Side-chain changes in a minibinder against a Campylobacter mucosalis beta-lactamase

The binder covered a largely helical surface of a protein annotated as a beta-lactamase from Campylobacter mucosalis, where aromatic and aliphatic side chains lay among polar and charged ones. All structures and effects described here came from computation, and none was measured experimentally.

Target sequence: MRILLVCFAIFAISFGQNLDDKFRQAVRAFNDANCTEAAKIYEELVEKGHIEAIYNYAWMREKASCVEGDYKDAISLYERAIKEGDDRIKALASYRMGLLFATGRGVEQNVTQAKEFWQTSENLGYAQASYSLGMLYYQGMDGKKDENIAREYFKKACQSGVKQACVFSEKIGK

Starting binder, 73 residues: MLSDEDLEKLKNPEIAEEVFEEILEKYGAEDVTDALVELLRDAENEKEFESYSKLLILIFLKGGFSNRSIRLQ

A model of the two together, with the target as the first chain:
Amino acid sequence: MRILLVCFAIFAISFGQNLDDKFRQAVRAFNDANCTEAAKIYEELVEKGHIEAIYNYAWMREKASCVEGDYKDAISLYERAIKEGDDRIKALASYRMGLLFATGRGVEQNVTQAKEFWQTSENLGYAQASYSLGMLYYQGMDGKKDENIAREYFKKACQSGVKQACVFSEKIGK
Amino acid sequence: MLSDEDLEKLKNPEIAEEVFEEILEKYGAEDVTDALVELLRDAENEKEFESYSKLLILIFLKGGFSNRSIRLQ
Repeated sequence: MRILLVCFAIFAISFGQNLDDKFRQAVRAFNDANCTEAAKIYEELVEKGHIEAIYNYAWMREKASCVEGDYKDAISLYERAIKEGDDRIKALASYRMGLLFATGRGVEQNVTQAKEFWQTSENLGYAQASYSLGMLYYQGMDGKKDENIAREYFKKACQSGVKQACVFSEKIGK
Repeated sequence: MLSDEDLEKLKNPEIAEEVFEEILEKYGAEDVTDALVELLRDAENEKEFESYSKLLILIFLKGGFSNRSIRLQ
């Protein structure tokens, strides 16, 4: 019994390290514009459940980068990343879902859903989501502009290093 | 870093939107955002403020990318 548990643990560690090595290879291939190689490795990693690769491949499907674009596939992959990822991946994927719902890409436009996704991302510490919520209220995406609320979100994003938010926080609403 | 010529194009509200996609592809979202932040800070009138704000909103709605340059984490 103990020997079998140790062998299982060693196998699981080695399997995870092999996927991470392939993940780094996929990132290098993508950065080097080796799109055929990047797409092949990412598709393998997605099939095998590598969570960071699922997020990156979702982005590639959203942006039609190195692969044919598909918003619906991107959404499905982002949902997997949110469900199974750590806080960093959940925050990143939630941020992207907010953009897709706000703009109606791959889904019917739904600002309520976009706000909820951005609030999730903000609560997990992603500063760009604070900027997005600022923009939501600044543009009145949910029906009416609220520059006071927008300014507060822009201030938070500014304090976290989002440079464009600093200027909005200083300039809107006088 | 934007060239002086390309920066002057962005400063001009009459033409900035026409050339924006080209400039965004040439320099990428980070460099264009940095330039627009400074232009917005220095805006002299409502027309300039609205022009530079609109371009920042367009970058926001694009998700900050035009090509393969990404920071995957």

In the starting model, the binder's third helix lay against target Q164 and V167, and its fourth ran from target F168 past M135 to W118. A C-terminal loop reached target N56 and W59. Each variant was made from the running best and compared with it, and changes were carried forward only where stated.

The first variant, R68E with S69P, came out about level in the prediction. In the binder's loop, P69 gained contact with target F30, N56 and W59, while position 68 stayed peripheral. The pose shifted and binder L72 left target N56, so gains and losses may have cancelled.

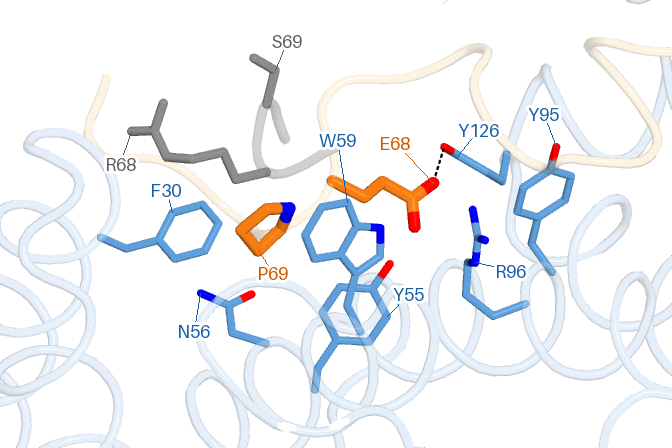
R68E and S69P near target F30, N56 and W59, with the old binder laid onto the new pose, old side chains in gray, new ones in orange and target residues in blue. In every panel, a dashed line is a polar contact in that particular model; only those that persist from model to model count as bonds in the text.

K62R with F65Y left predicted affinity essentially unchanged. Arginine kept the hydrogen bond to target K63, which involved backbone and so probably depended little on the side chain. Y65 met target Q128 and Q164, where phenylalanine had no stable partner, without evident benefit.

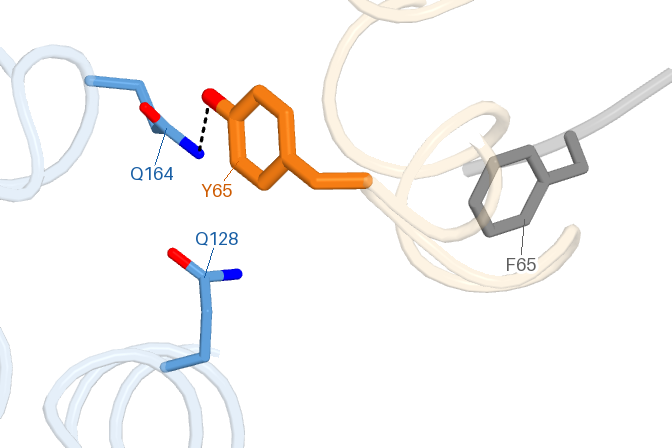
F65Y with target Q128 and Q164, the old binder overlaid on the new pose.

F60Y, L61M and K62R together made little difference to the modelled interface. On the fourth helix, Y60 formed hydrogen bonds with target Y95, S132 and the backbone of Q128, but lost the phenylalanine's contacts with W118 and M135. M61 reached target M141, and R62 bonded to target R105 instead of K63. In the shifted pose, new polar contacts may merely have replaced nonpolar ones.

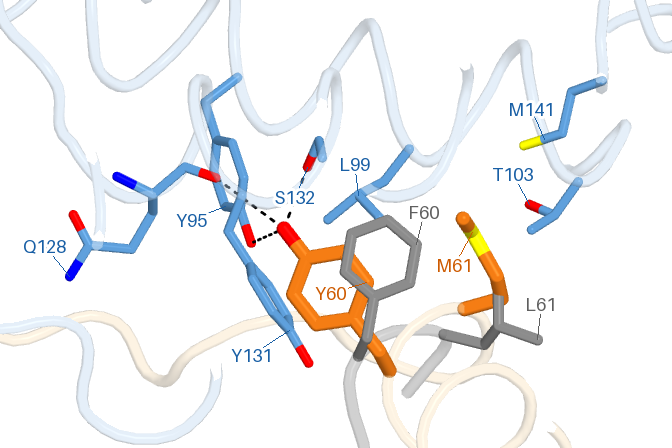
F60Y and L61M among target Y95, L99, T103, Q128, Y131, S132 and M141.

With I57M, F65D and I70S, predicted affinity was higher, and all three changes entered the running best. M57, on the fourth helix, kept the isoleucine's contacts with target M135 and Q139. D65, like its predecessor, had no lasting partner, and S70 gave up contact with target W59. Elsewhere, binder F49 reached target I172, binder L61 met target T103, and binder Q73 hydrogen-bonded to target R88. The gain may have come from these adjustments, but no single change could be credited.

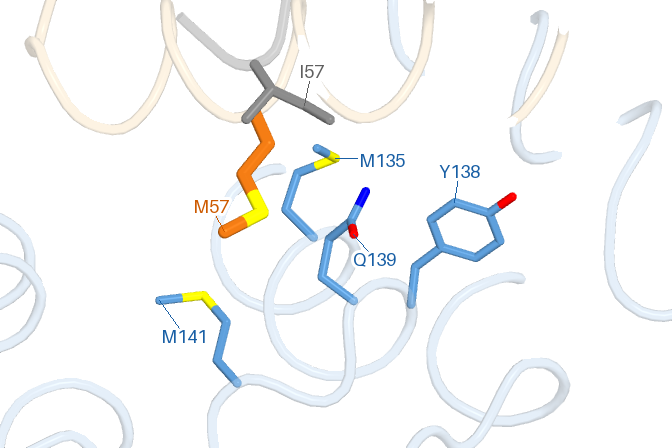
I57M beside target M135, Y138, Q139 and M141.

The variant carrying F49Y, G63D and L72I came out behind in the prediction. Y49, on the fourth helix, gained a hydrogen bond to target Y138 but lost I172, and binder R41 lost contact with target V167. D63 stayed marginal and I72 kept contact with target N56. Trading nonpolar contact for a polar one may have been costly, as may replacing a flexible loop glycine.

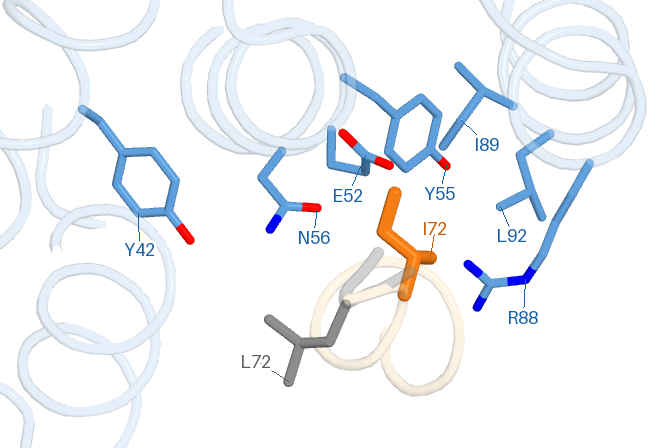
L72I with target E52, Y55, N56 and their neighbours.

M57L, S66D and L72F left the binder about as likely to bind, by the model. L57 retained target M135 and Q139, and D66 found no consistent partner. F72 spread from target N56 onto V27, F30, Y42, W59 and M60. This mostly hydrophobic patch should suit a ring, and the contacts did not explain the absence of a gain.

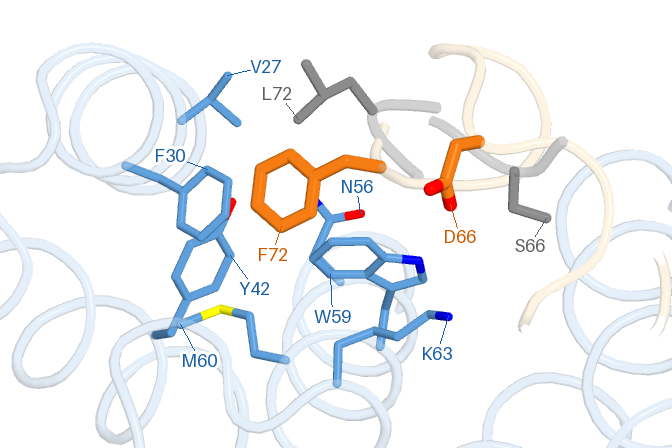
L72F and S66D, with target V27, F30, Y42, N56, W59, M60 and K63.

S53E alone lowered predicted affinity. Glutamate kept the serine's contact with target F168 and added a hydrogen bond to Y138, but binder F49 lost target I172 and binder Q73 lost target L92. A longer, charged side chain on this face of the fourth helix may have disturbed its seating.

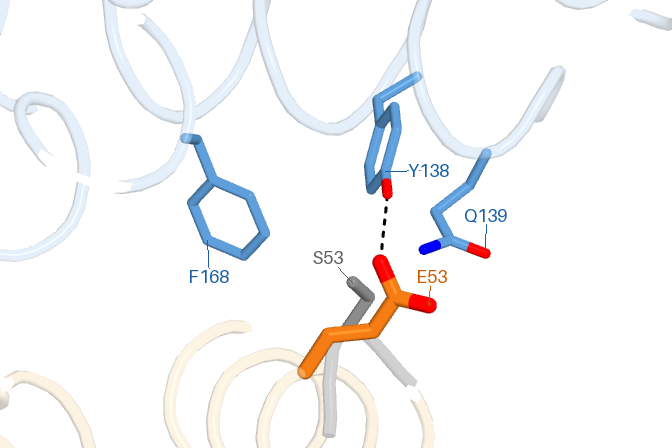
S53E next to target Y138, Q139 and F168.

With F49Y and S53L, the modelled interface deteriorated sharply. L53 still touched target F168, but Y49 retained only K171. On the third helix, L40 lost target F168, and R41 lost both target V167 and its backbone hydrogen bond with K171. Added bulk may have pushed that helix away, although the two changes were not separated.

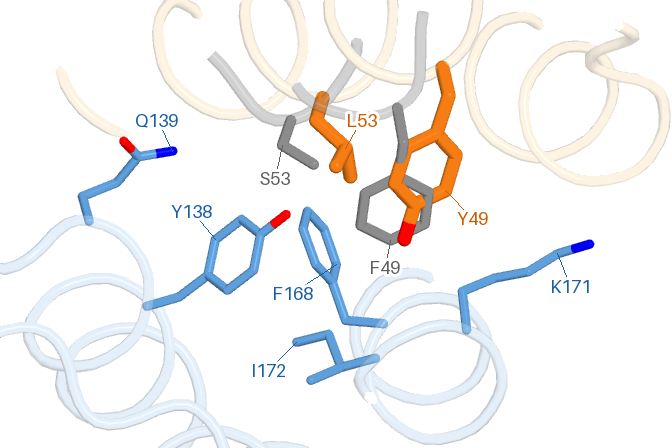
F49Y and S53L facing target Y138, Q139, F168, K171 and I172.

E50Y with R71L made the binder less likely to bind, by the model. Y50 rested against target Y138, which glutamate had only grazed, and L71 added target F30 and N56 to the arginine's contact with W59. Binder Q73 lost target R88 and L92 while binder L72 gained partners, so the contacts gave no clear reason for the decline.

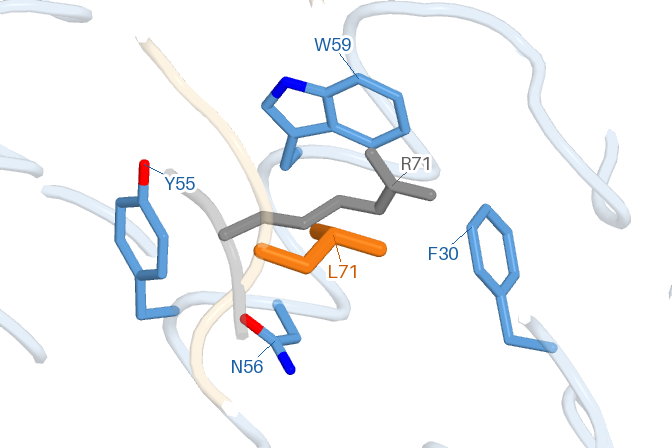
R71L with target F30, Y55, N56 and W59.

The combination of R41S, F49N and L72S came out far behind in the prediction. S41 kept target V167 but lost the salt bridge to E170 and the backbone bond with K171. N49 withdrew from target K171 and I172, and S72 from target N56. Binder L40 and A43 gained backbone bonds with target K171, but these apparently could not make up for shortening side chains at both ends of the interface.

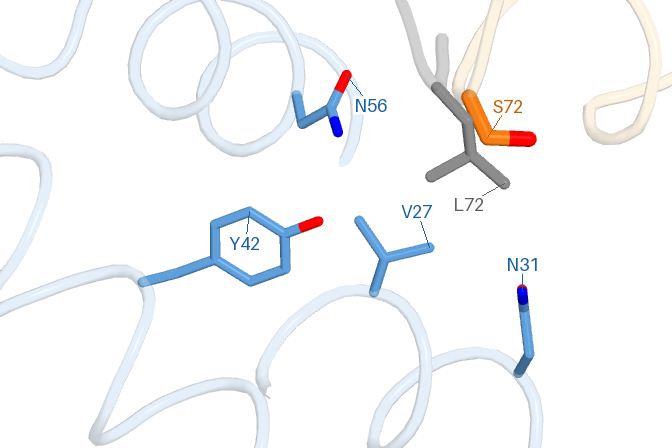
L72S near target V27, N31, Y42 and N56.

S70A with Q73I had no clear effect on predicted affinity. Position 70 went from slight contact to nothing persistent. The terminal I73 exchanged the hydrogen bond to target R88 for contacts with E52, Y55 and I89 and a backbone bond with N56, while keeping L92. Binder R41 lost its salt bridge, perhaps offsetting any benefit.

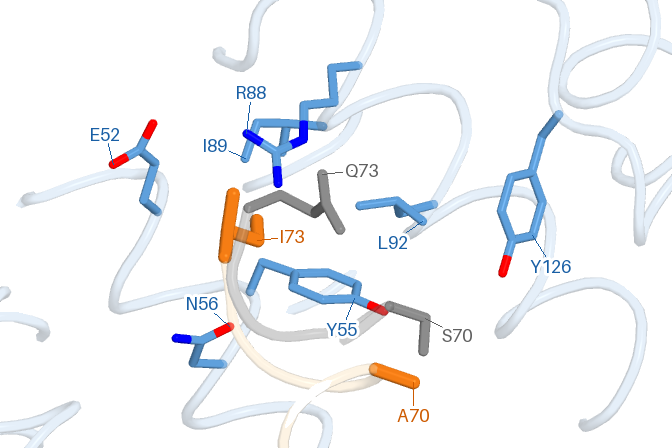
Q73I and S70A with target E52, Y55, N56, R88, I89 and L92.

The modelled interface deteriorated with R41E, S53E and S70F. E41 placed a negative charge where arginine had paired with target E170, and that bridge disappeared. E53 again bonded to target Y138, and F70 settled against target F30, N56 and W59. As the pose moved, binder F49, F60 and L61 lost target I172, L99 and T103, respectively. S53E had been unfavorable alone and probably contributed.

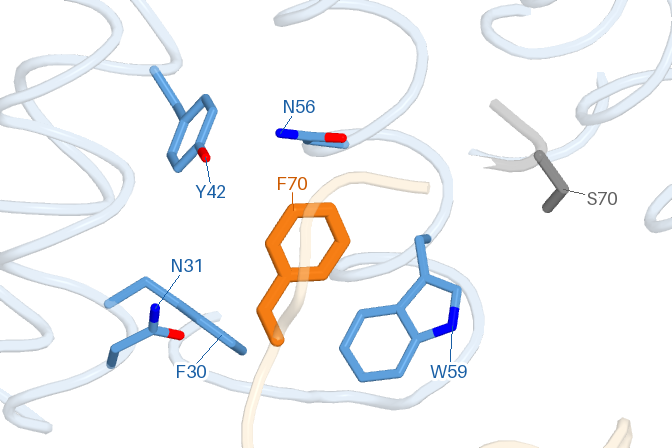
S70F against target F30, N31, N56 and W59, the old binder superposed on the new pose.

L56K alone gave a much lower predicted affinity. Lysine still contacted target F168 from the fourth helix and added hydrogen bonds to Y131 and Q164. However, salt bridges from binder D34 and R41 to target K163 and E170 were lost, as was the contact of binder F49 with target I172. The likely cause was the cost of burying a charge where leucine had covered an aromatic ring.

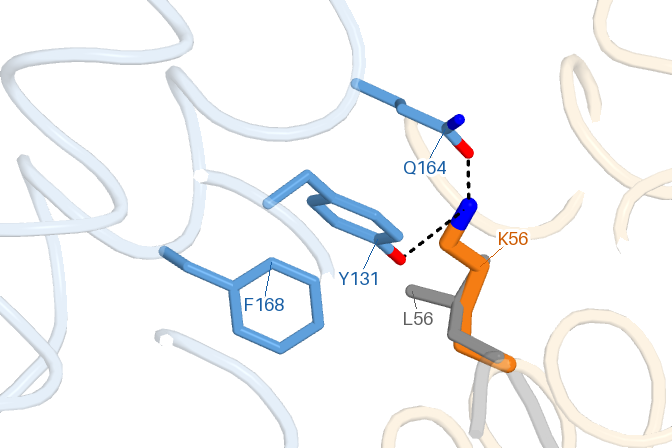
L56K among target Y131, Q164 and F168.

L72I alone finished roughly even in the prediction, although isoleucine added target F30 and W59 to the leucine's contact with N56. This suggested that F49Y, G63D or both accounted for the earlier decline in their company.

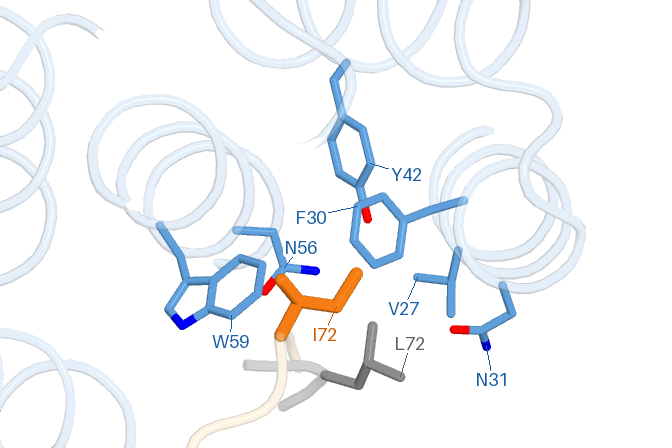
L72I with target F30, N56, W59 and surrounding residues.

F49I, E50W and D65N together lowered predicted affinity. I49 kept target K171 but not I172, W50 lay across target Y138, Q139 and K145, and N65 remained unengaged. Binder R41 lost its salt bridge and binder F60 lost target M135. New contact around the tryptophan may have come at the expense of fit further along the helix.

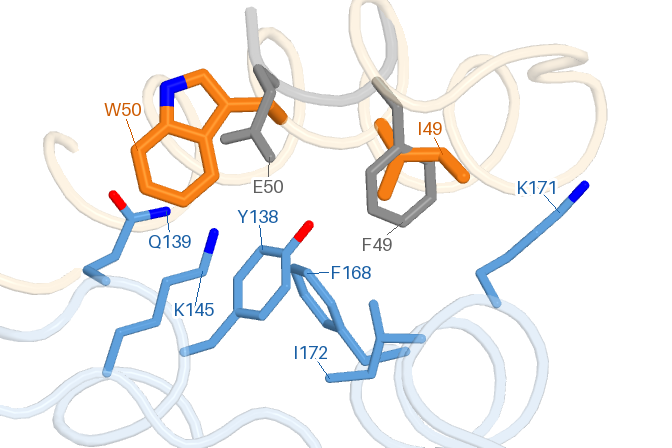
F49I and E50W near target Y138, Q139, K145, K171 and I172.

S53A with R71P came out ahead in the prediction, and both changes joined the running best. A53 kept contact with target F168, while P71 added target Y55 and N56 to W59. Binder S70 gained target F30 and a backbone bond with N31, and binder L72 reached target E52, though binder Q73 lost its partners. Alanine is small and favors helices, and proline restrains a loop, so either could have helped.

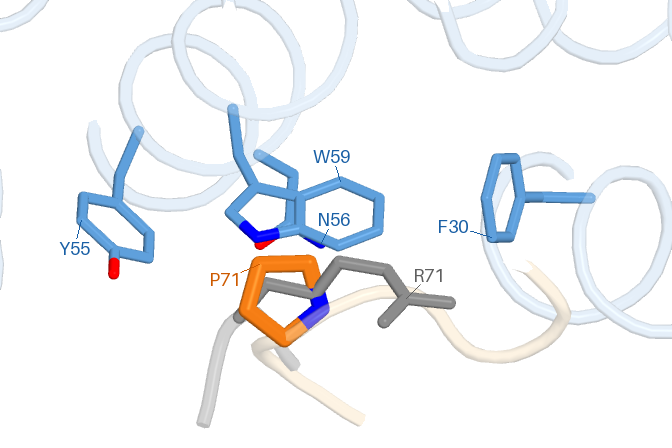
R71P against target F30, Y55, N56 and W59.

K54M, N67Q and R68Y left the modelled interface about as good as before. M54, like lysine, only skimmed target Q139, Q67 lost the asparagine's faint contacts, and Y68 moved from the vicinity of target F30 to Q128. Small gains along the fourth helix accompanied losses at binder S70, consistent with a rearrangement of little net value.

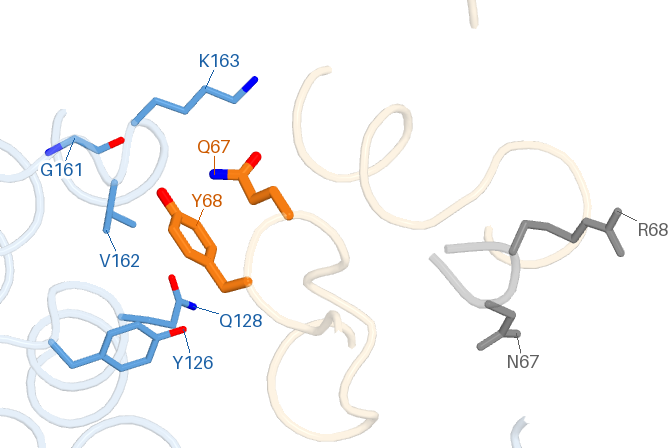
R68Y and N67Q near target Y126, Q128 and V162, the old binder laid onto the new pose.

F60M alone made the binder more likely to bind, by the model, and was kept. Methionine retained target Y131, S132 and M135 but gave up L99 and W118. Binder E50 now rested on target Y138 and binder M57 on target M141, while binder S70 lost target F30. A flexible hydrophobic chain may have let the helix settle better than a rigid ring did, despite touching less itself.

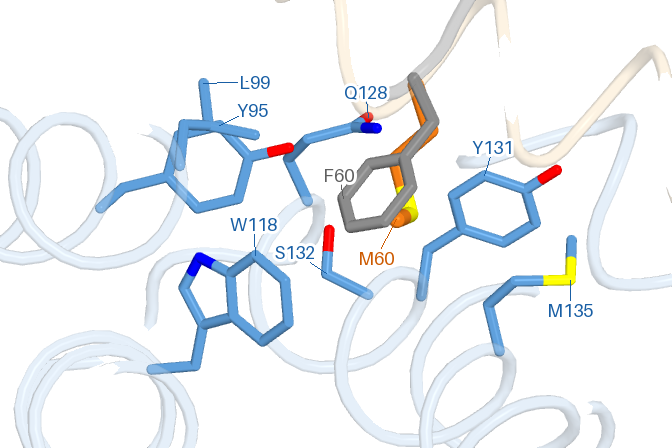
F60M among target L99, W118, Y131, S132 and M135.

This last variant was the overall best, combining S53A, I57M, F60M, F65D, I70S and R71P. It came out far ahead of the starting binder in the prediction, and its interface was modelled with confidence.

Final binder: MLSDEDLEKLKNPEIAEEVFEEILEKYGAEDVTDALVELLRDAENEKEFESYAKLLMLIMLKGGDSNRSSPLQ

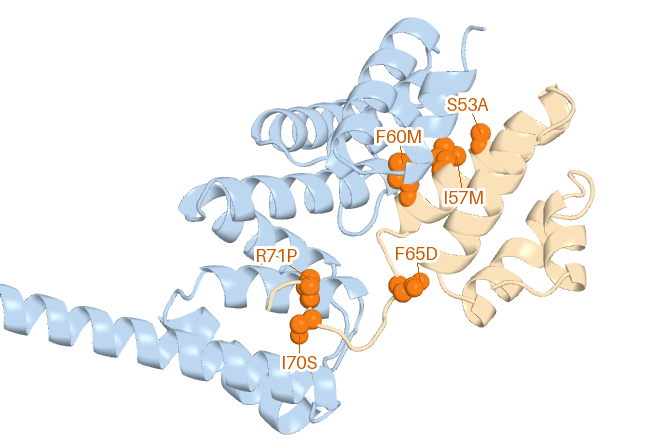
The final complex, with the target in pale blue, the binder in pale orange and side chains that differ from the start as orange spheres.

Overall, the predictions favored a hydrophobic helical face against target V167, F168 and I172, supplied by binder L40, F49, A53 and L56. They favored a small residue at binder position 53, leucine over lysine at 56, and methionine over phenylalanine at 60, beside target Y131, S132 and M135. Methionine or leucine appeared acceptable at 57. Every variant replacing binder F49 or R41 fell behind, though always with other changes present. In the binder's loop, the best model placed P71 and L72 against target Y55 and N56, with the proline also on W59, while extra hydrophobic contact there brought no reliable gain. The predictions argued against charge or bulk beside target F168, and against adding hydrogen bonds at the expense of nonpolar fit.